The target is a primosomal protein from Vibrio, possibly just one domain of it, and the binder is an antibody Fv with a heavy chain (HC) and a light chain (LC). The site is a helical surface spanning target Leu8 to Ser27, together with the loop residues Ser5, Ile6, Pro7 and Ala29. It mixes nonpolar side chains, such as Val19 and Phe23, with charged ones, such as Lys16, Asp20 and Glu26. All structures and binding effects described here come from computation rather than measurement.

Target sequence: MSTPSIPLNEASDEIKLAVDLIFLLESHAIEPQIALAALEIVKRDFEQKLADAAVSPSIQPKTIAPLSDE

Starting Fv: VH: QVQLVQSGAEVKKPGASVKVSCKASGYDFTVFVIHWVRQAPGQRLEWMGWIYIERDITKYSQKFQGRVTITRDTSASTAYMELSSLRSEDTAVYYCAGDPVTFLSLYNLTYWGQGTLVTVSS VL: DIQMTQSPSTLSASVGDRVTITCRASQSVSNYFAWYQQKPGKAPKLLIYDASSLQSGVPSRFSGSGSGTEFTLTISSLQPDDFATYYCQQYWGGTGTFGQGTKVEIK

Structure prediction before any mutation:
């Protein structure tokens, strides 16, 4: 499948985020198999969040607190 | 018409630091990945690192880790490369190079600055 | 680090010749691979990216092929403007290692 090359600032939000994630992973030299395994876990987490929102649309999504900075 | 314009030539003594600037124009600076590549006289091109401007994410070559720092100032559309603890072997032309990122093109070095000669001598 | 080895180091050719330059990577880089042209006193110019994709504005006499560990740049009919030094580059995993260069000279 040929996809036209479009500048990142004109791309959809999911493409922008995917590019951000690729640079983050590659800046830390993450092995592809580790990255795929981690992304599967992330995918399941967001699938759960979507399922929860669909059942109770008026409930605000939980905010995940950042981990320790130090 | 993307342009990368670098700061002028520098002469430094061993042990000093140098900071080279690279001003981008002709496109939204925030979507660039800027690489720094050097070339000593008569030698191959040597990749030093890159910065993804939008998120301030950097990656450095193992050889330069600990001596190189790549930064940006988005309000000035400018990236910087600072190399510390200079030695005579660091005498080279330093290039910035890069491309506005697309999904299909993350690491292309399409546009190059004119180069900055850094000479390290006592 | 991934090592990139070009051959030959120097190549003498005449206008009209078919020129072939090879580059070998010390480990697979898939198609994360580019070719550059550089003339004295000038910055490098991108010719081929992703192993075989021709950069905009580059003449069609330039072509790239290969994947994994072996890559080839071909100039189908050498022109006077093509006498230069050519560099290969890998960018697997967001790194960048260049070959030592191949100087193409007038025979």
């Amino acid at each position: 499948m040929s996809t036209p090359s479009i500048p990142l600032n004109e791309a959809s939000d999911e493409i922008k985020l995917a590019v951000d994630l690729i640079f983050l992973l590659e800046s830390h030299a993450i092995e592809p198999q580790i990255a795929l395994a981690a992304l599967e876990i992330v995918k399941r987490d967001f699938e759960q969040k979507l399922a929860d929102a669909a059942v109770s649309p008026s409930i605000q999504p939980k905010t995940i607190a950042p981990l320790s900075d130090e | 018409q993307v342009q990368l314009v670098q700061s002028g030539a520098e002469v430094k003594k061993p042990g000093a630091s140098v900071k080279v600037s690279c001003k981008a124009s002709g496109y939204d600076f925030t979507v660039f990945v800027i690489h720094w590549v050097r070339q000593a006289p008569g030698q191959r091109l040597e990749w030093m690192g890159w910065i993804y401007i939008e998120r301030d994410i950097t990656k450095y070559s193992q050889k330069f880790q600990g001596r190189v720092t790549i930064t940006r100032d988005t309000s000035a559309s400018t990236a910087y490369m600072e190399l510390s603890s200079l030695r005579s072997e660091d005498t080279a032309v330093y290039y910035c190079a890069g491309d506005p990122v697309t999904f299909l093109s993350l690491y292309n070095l399409t546009y190059w600055g004119q180069g900055t000669l850094v000479t390290v001598s006592s | 680090d991934i090592q990139m080895t070009q051959s030959p180091s120097t190549l003498s050719a005449s206008v009209g010749d078919r020129v072939t330059i090879t580059c070998r990577a010390s480990q697979s880089v898939s198609n994360y691979f580019a070719w550059y042209q550089q003339k004295p006193g000038k910055a490098p110019k991108l010719l081929i990216y992703d192993a075989s994709s021709l950069q905009s504005g580059v003449p069609s006499r330039f072509s790239g092929s290969g994947s994994g560990t072996e890559f080839t740049l071909t100039i189908s009919s050498l022109q006077p403007d093509d006498f230069a030094t050519y560099y290969c580059q890998q960018y697997w995993g967001g790194t960048g290692t260049f070959g030592q260069g191949t100087k193409v000279e007038i025979k």

Residues are numbered sequentially along each chain. Each variant is built on, and compared with, the best design so far, called the working design.

The first variant combines HC V33L, HC Y52H and LC G93A, and its predicted effect on binding is strongly unfavorable. In the starting design, HC Val33 rests on target Phe23, while HC Tyr52 lies against target Leu8, Asp20 and Phe23 and hydrogen bonds to Asp20. LC Gly93 only grazes target Glu26. The variant has no reliable modelled pose. Histidine may fall short of tyrosine's reach, or leucine may crowd Phe23, but the changes cannot be judged separately.

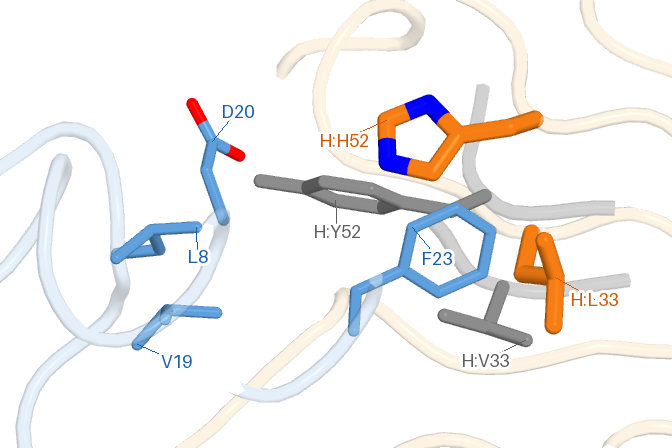
HC Y52H and V33L are shown near target Leu8, Val19, Asp20 and Phe23, with old side chains in gray, new ones in orange and target residues in blue. The close-ups each come from a single predicted structure, whose polar contacts are dashed; the text counts only contacts that most of the models share.

With HC R55N, predicted binding deteriorates. Arg55, in CDR-H2, lies against target Asp20 and forms a salt bridge with it. Asparagine is shorter and uncharged, so losing that bridge is a likely cause, although the variant cannot be placed confidently on the target.

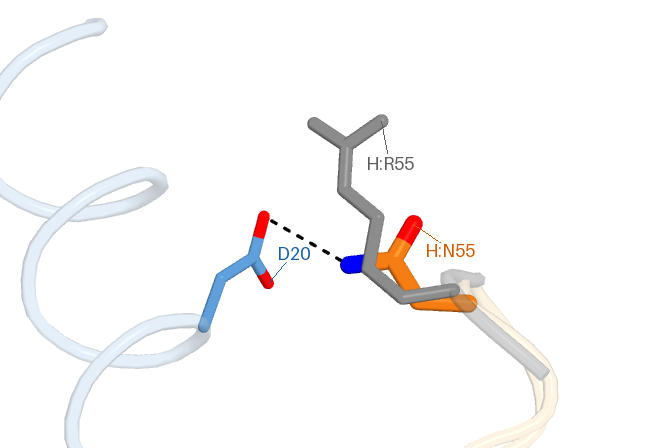
HC R55N is shown with target Asp20.

As far as modelled binding goes, HC D99P is detrimental. Asp99, in CDR-H3, has no consistent contact with the target, yet the proline variant yields no dependable pose. Proline restricts the backbone and removes its amide hydrogen, which may disturb the loop that presents HC Val101 and Phe103.

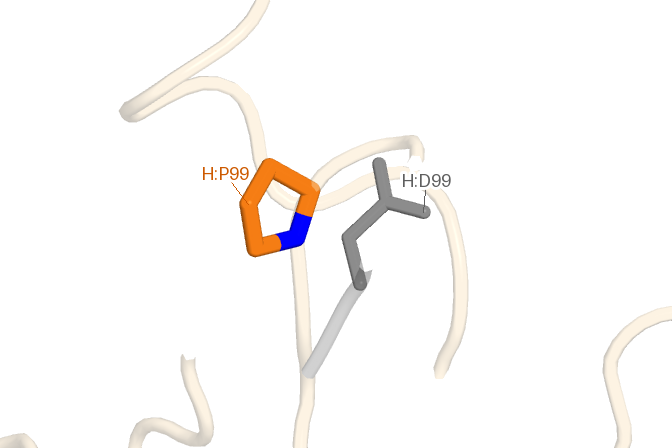
HC D99P is shown with no target residue close enough to draw.

The predicted outcome for HC E54R is a gain. Glu54, in CDR-H2, makes no lasting target contact, whereas Arg54 lies along target Lys16 and Asp20 and forms a salt bridge to Asp20. HC Tyr52 also gains contact with target Val19. Replacing a negative charge near Asp20 with a long, positive side chain plausibly turns repulsion into attraction. This variant becomes the working design.

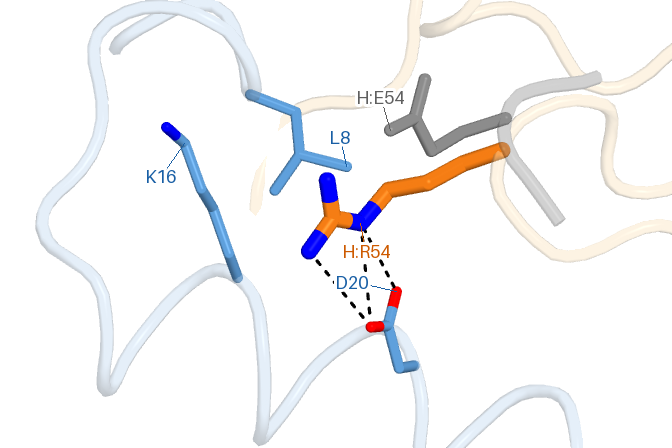
HC E54R is shown with target Leu8, Lys16 and Asp20.

HC V33T, HC L104S and LC Y32S are evaluated together, and the computed call is favorable. Thr33 touches target Phe23 more lightly than valine does, and Ser104 likewise loosens the contact that leucine makes with target Ser5. LC position 32 has no steady target contact as either residue. Elsewhere, HC Ile57 gains packing against Phe23, while a backbone hydrogen bond from LC Gly94 to target Glu26 disappears. These mixed shifts do not clearly explain the gain, and no single change can take the credit. All three are carried forward.

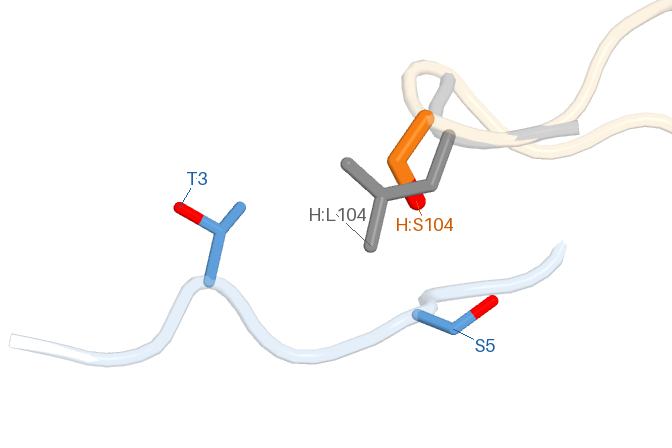
HC L104S is shown with target Thr3 and Ser5.

With HC F103E, predicted binding deteriorates sharply. Phe103, in CDR-H3, covers target Ile15 and Val19, and the glutamate variant has no trustworthy pose. A carboxylate is costly to strip of water and finds no partner in these aliphatic side chains, which probably accounts for the loss.

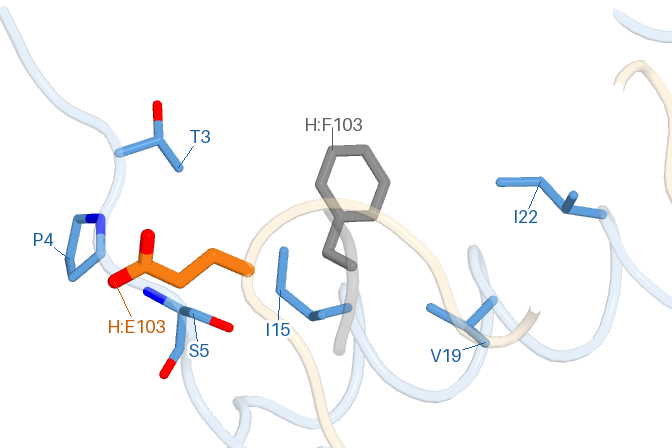
HC F103E, laid onto the earlier design's pose, is shown with target residues including Ile15, Val19 and Ile22.

LC G94H is expected to be detrimental to binding. Gly94, in CDR-L3, just brushes target Glu26, whereas His94 presses against it and forms a hydrogen bond. The added contacts do not explain the decline. The loop may depend on glycine's flexibility, and a new hydrogen bond need not repay the cost of accommodating a ring.

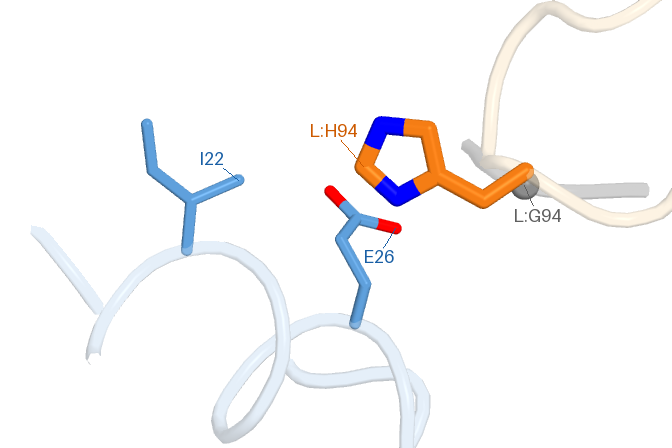
LC G94H is shown with target Ile22 and Glu26.

For HC R54I, the modelled outcome is a loss. Isoleucine scarcely reaches target Asp20, giving up arginine's salt bridge and its packing along target Lys16. HC Ile57 also loses contact with target Phe23. A short, branched hydrocarbon seems poorly suited to this charged part of the helix.

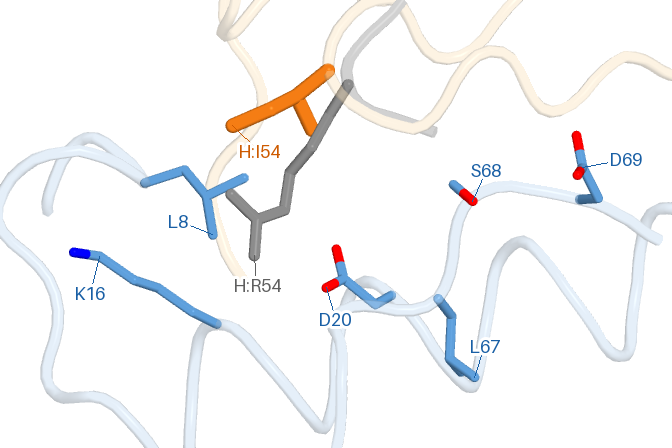
HC R54I is shown with target residues including Leu8, Lys16 and Asp20.

The computed call on HC R54Y is strongly unfavorable. Tyrosine also makes only glancing contact with target Asp20, the salt bridge is gone, and HC Tyr52 no longer packs against target Val19. Bulk and a hydroxyl group apparently cannot stand in for a flexible, positive side chain, though the contacts leave unclear why the drop is so large.

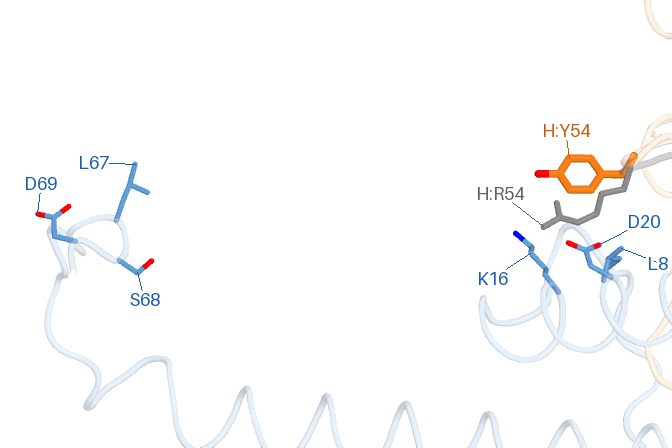
HC R54Y is shown with target residues including Leu8, Lys16 and Asp20.

With HC T58V, predicted binding holds steady. Threonine and valine have similar shapes, and each barely reaches target Ser27 from CDR-H2. The hydroxyl appears to contribute little, and the working design keeps Thr58.

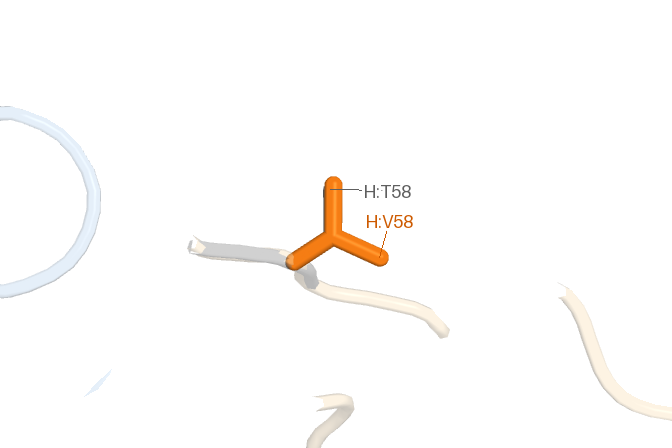
HC T58V is shown with no target residue near enough to draw.

In the prediction, HC D28E is neutral for binding. Asp28, in CDR-H1, hydrogen bonds to target Asn9, while the longer glutamate simply rests against it. The charge is preserved, and this particular hydrogen bond seems dispensable. The change is not adopted.

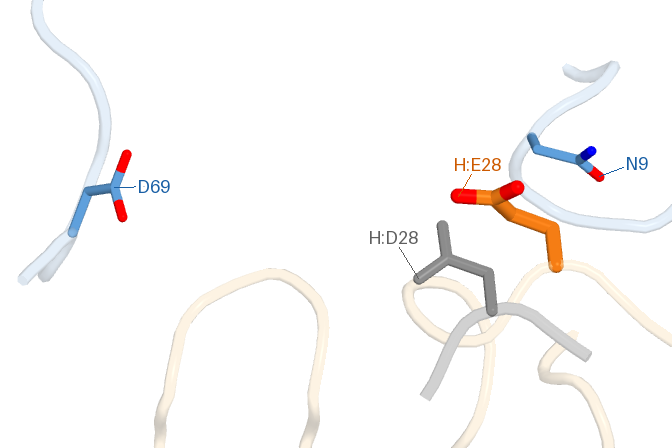
HC D28E is shown with target Asn9 and Asp69.

For HC P100I, the computed outcome is a gain. Pro100, in CDR-H3, has no stable target contact, but Ile100 packs against target Pro7. HC Tyr27 also acquires hydrogen bonds to target Asn9 and Glu10. Isoleucine offers a nonpolar surface to the proline ring, and freeing the backbone may help the neighboring loops settle against this end of the site. Ile100 joins the working design.

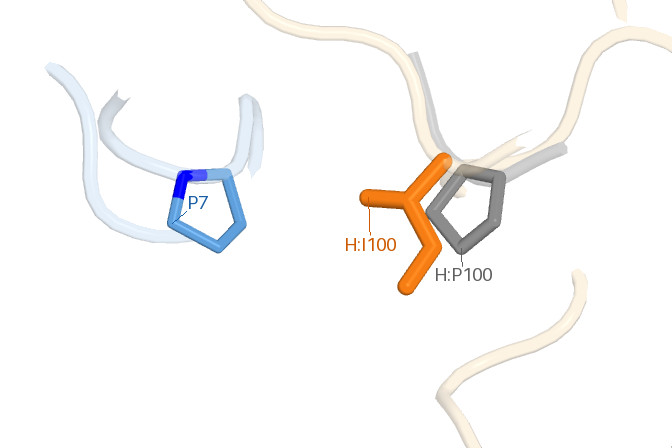
HC P100I is shown with target Pro7.

HC I57L is evaluated next, and its predicted effect is neutral. Both isomers pack from CDR-H2 against target Phe23 and Leu24, suggesting that this patch accepts either branching pattern. HC Arg55 picks up a contact with target Leu67, near the C-terminus, without evident benefit. Ile57 stays.

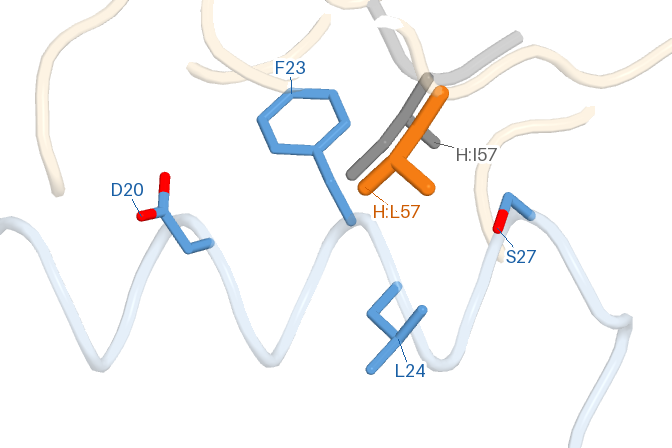
HC I57L is shown with target Asp20, Phe23, Leu24 and Ser27.

With HC R54E, which restores the starting residue, modelled binding deteriorates. Arginine's contacts with target Lys16 and Asp20 vanish, salt bridge included, and HC Tyr52 again loses target Val19. This mirrors the original change and shows that the predicted advantage of arginine persists in the altered background.

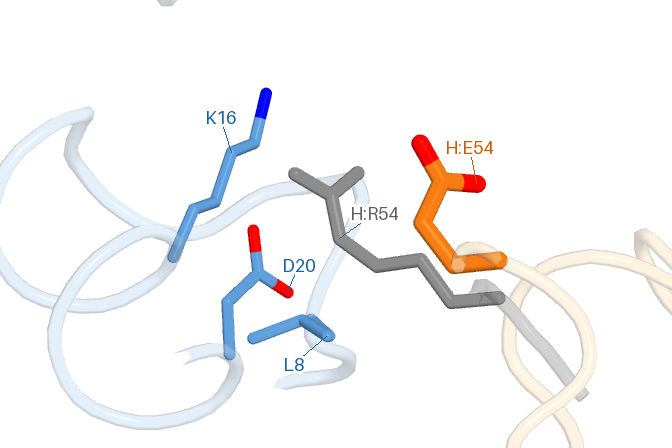
HC R54E is shown with target Leu8, Lys16 and Asp20.

As far as predicted binding goes, LC Y49P is neutral. This framework position makes no regular target contact as either tyrosine or proline. The result says little about folding, which a proline in a framework strand could compromise. The working design retains Tyr49.

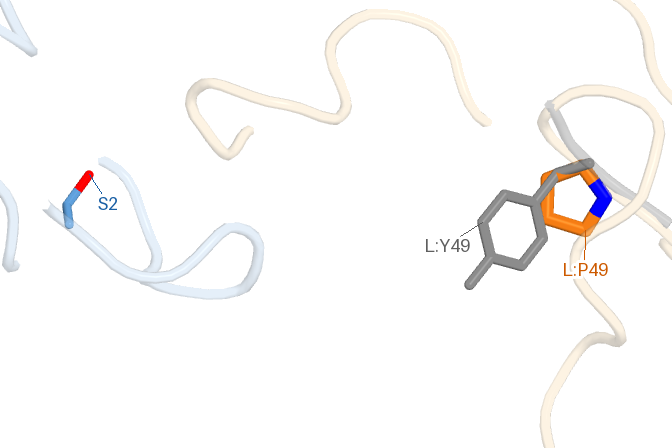
LC Y49P is shown with target Ser2.

For HC D28E, HC I57L and LC G93D together, the computed outcome is a wash. HC position 28 now only skims target Asn9 as either residue, and the same holds for LC position 93 and target Glu26. Leu57 keeps its packing on target Phe23 and Leu24 and extends to Ser27. Elsewhere, HC Trp50 gains contact with Glu26, HC Arg55 reaches target Leu67, and HC Thr58 forms a backbone hydrogen bond to Ser27. Against this, HC Lys59 loses Ser27, HC Val101 loses Phe23, and HC Tyr107 gives up its hydrogen bond to Glu26. The gains and losses appear to cancel, and none of these changes is kept.

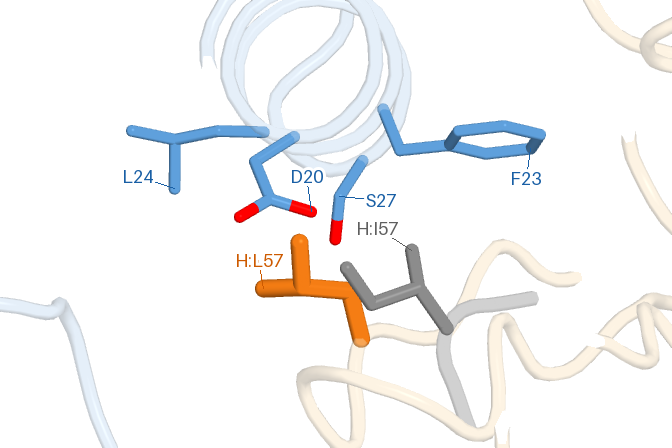
HC I57L from the combined variant is shown with target Asp20, Phe23, Leu24 and Ser27.

The best design overall carries HC V33T, E54R, P100I and L104S with LC Y32S. Its predicted binding is far better than that of the starting Fv, and its interface is modelled with confidence.

Final Fv: VH: QVQLVQSGAEVKKPGASVKVSCKASGYDFTVFTIHWVRQAPGQRLEWMGWIYIRRDITKYSQKFQGRVTITRDTSASTAYMELSSLRSEDTAVYYCAGDIVTFSSLYNLTYWGQGTLVTVSS VL: DIQMTQSPSTLSASVGDRVTITCRASQSVSNSFAWYQQKPGKAPKLLIYDASSLQSGVPSRFSGSGSGTEFTLTISSLQPDDFATYYCQQYWGGTGTFGQGTKVEIK

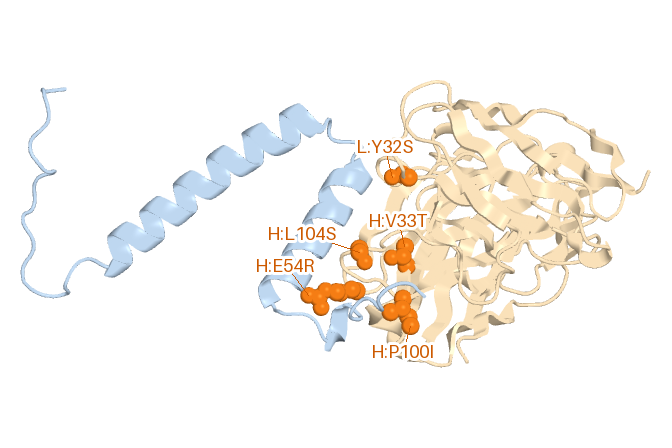
The final complex is shown with the target in pale blue, the binder in pale orange and the side chains that differ from the start as orange spheres.

The predictions favor a binder whose heavy chain covers the target's nonpolar surface and supplies positive charge beside it. Target Phe23 is surrounded by aromatic and aliphatic side chains from HC Trp50, Tyr52, Ile57, Val101, Leu106 and Tyr107, while HC Phe103 provides a hydrophobic ring for target Ile15 and Val19. Target Asp20 is best met by arginines at HC 54 and 55, alongside the hydroxyl of HC Tyr52.

At one end of the site, the models favor isoleucine at HC 100 against target Pro7, with HC Val101 pairing its backbone with that of target Leu8. Hydrogen bonds run from HC Tyr27 to target Asn9 and Glu10, and from HC Ser104 to target Ser5. At the other end, HC Tyr107 and Lys59 hydrogen bond to target Glu26. Conservative changes at HC 28, 57 and 58 make little predicted difference.

The predictions argue against removing either positive charge near target Asp20, placing an acid at HC 103, introducing proline at HC 99, or replacing LC Gly94 with histidine. They also disfavor the combination of HC V33L, HC Y52H and LC G93A.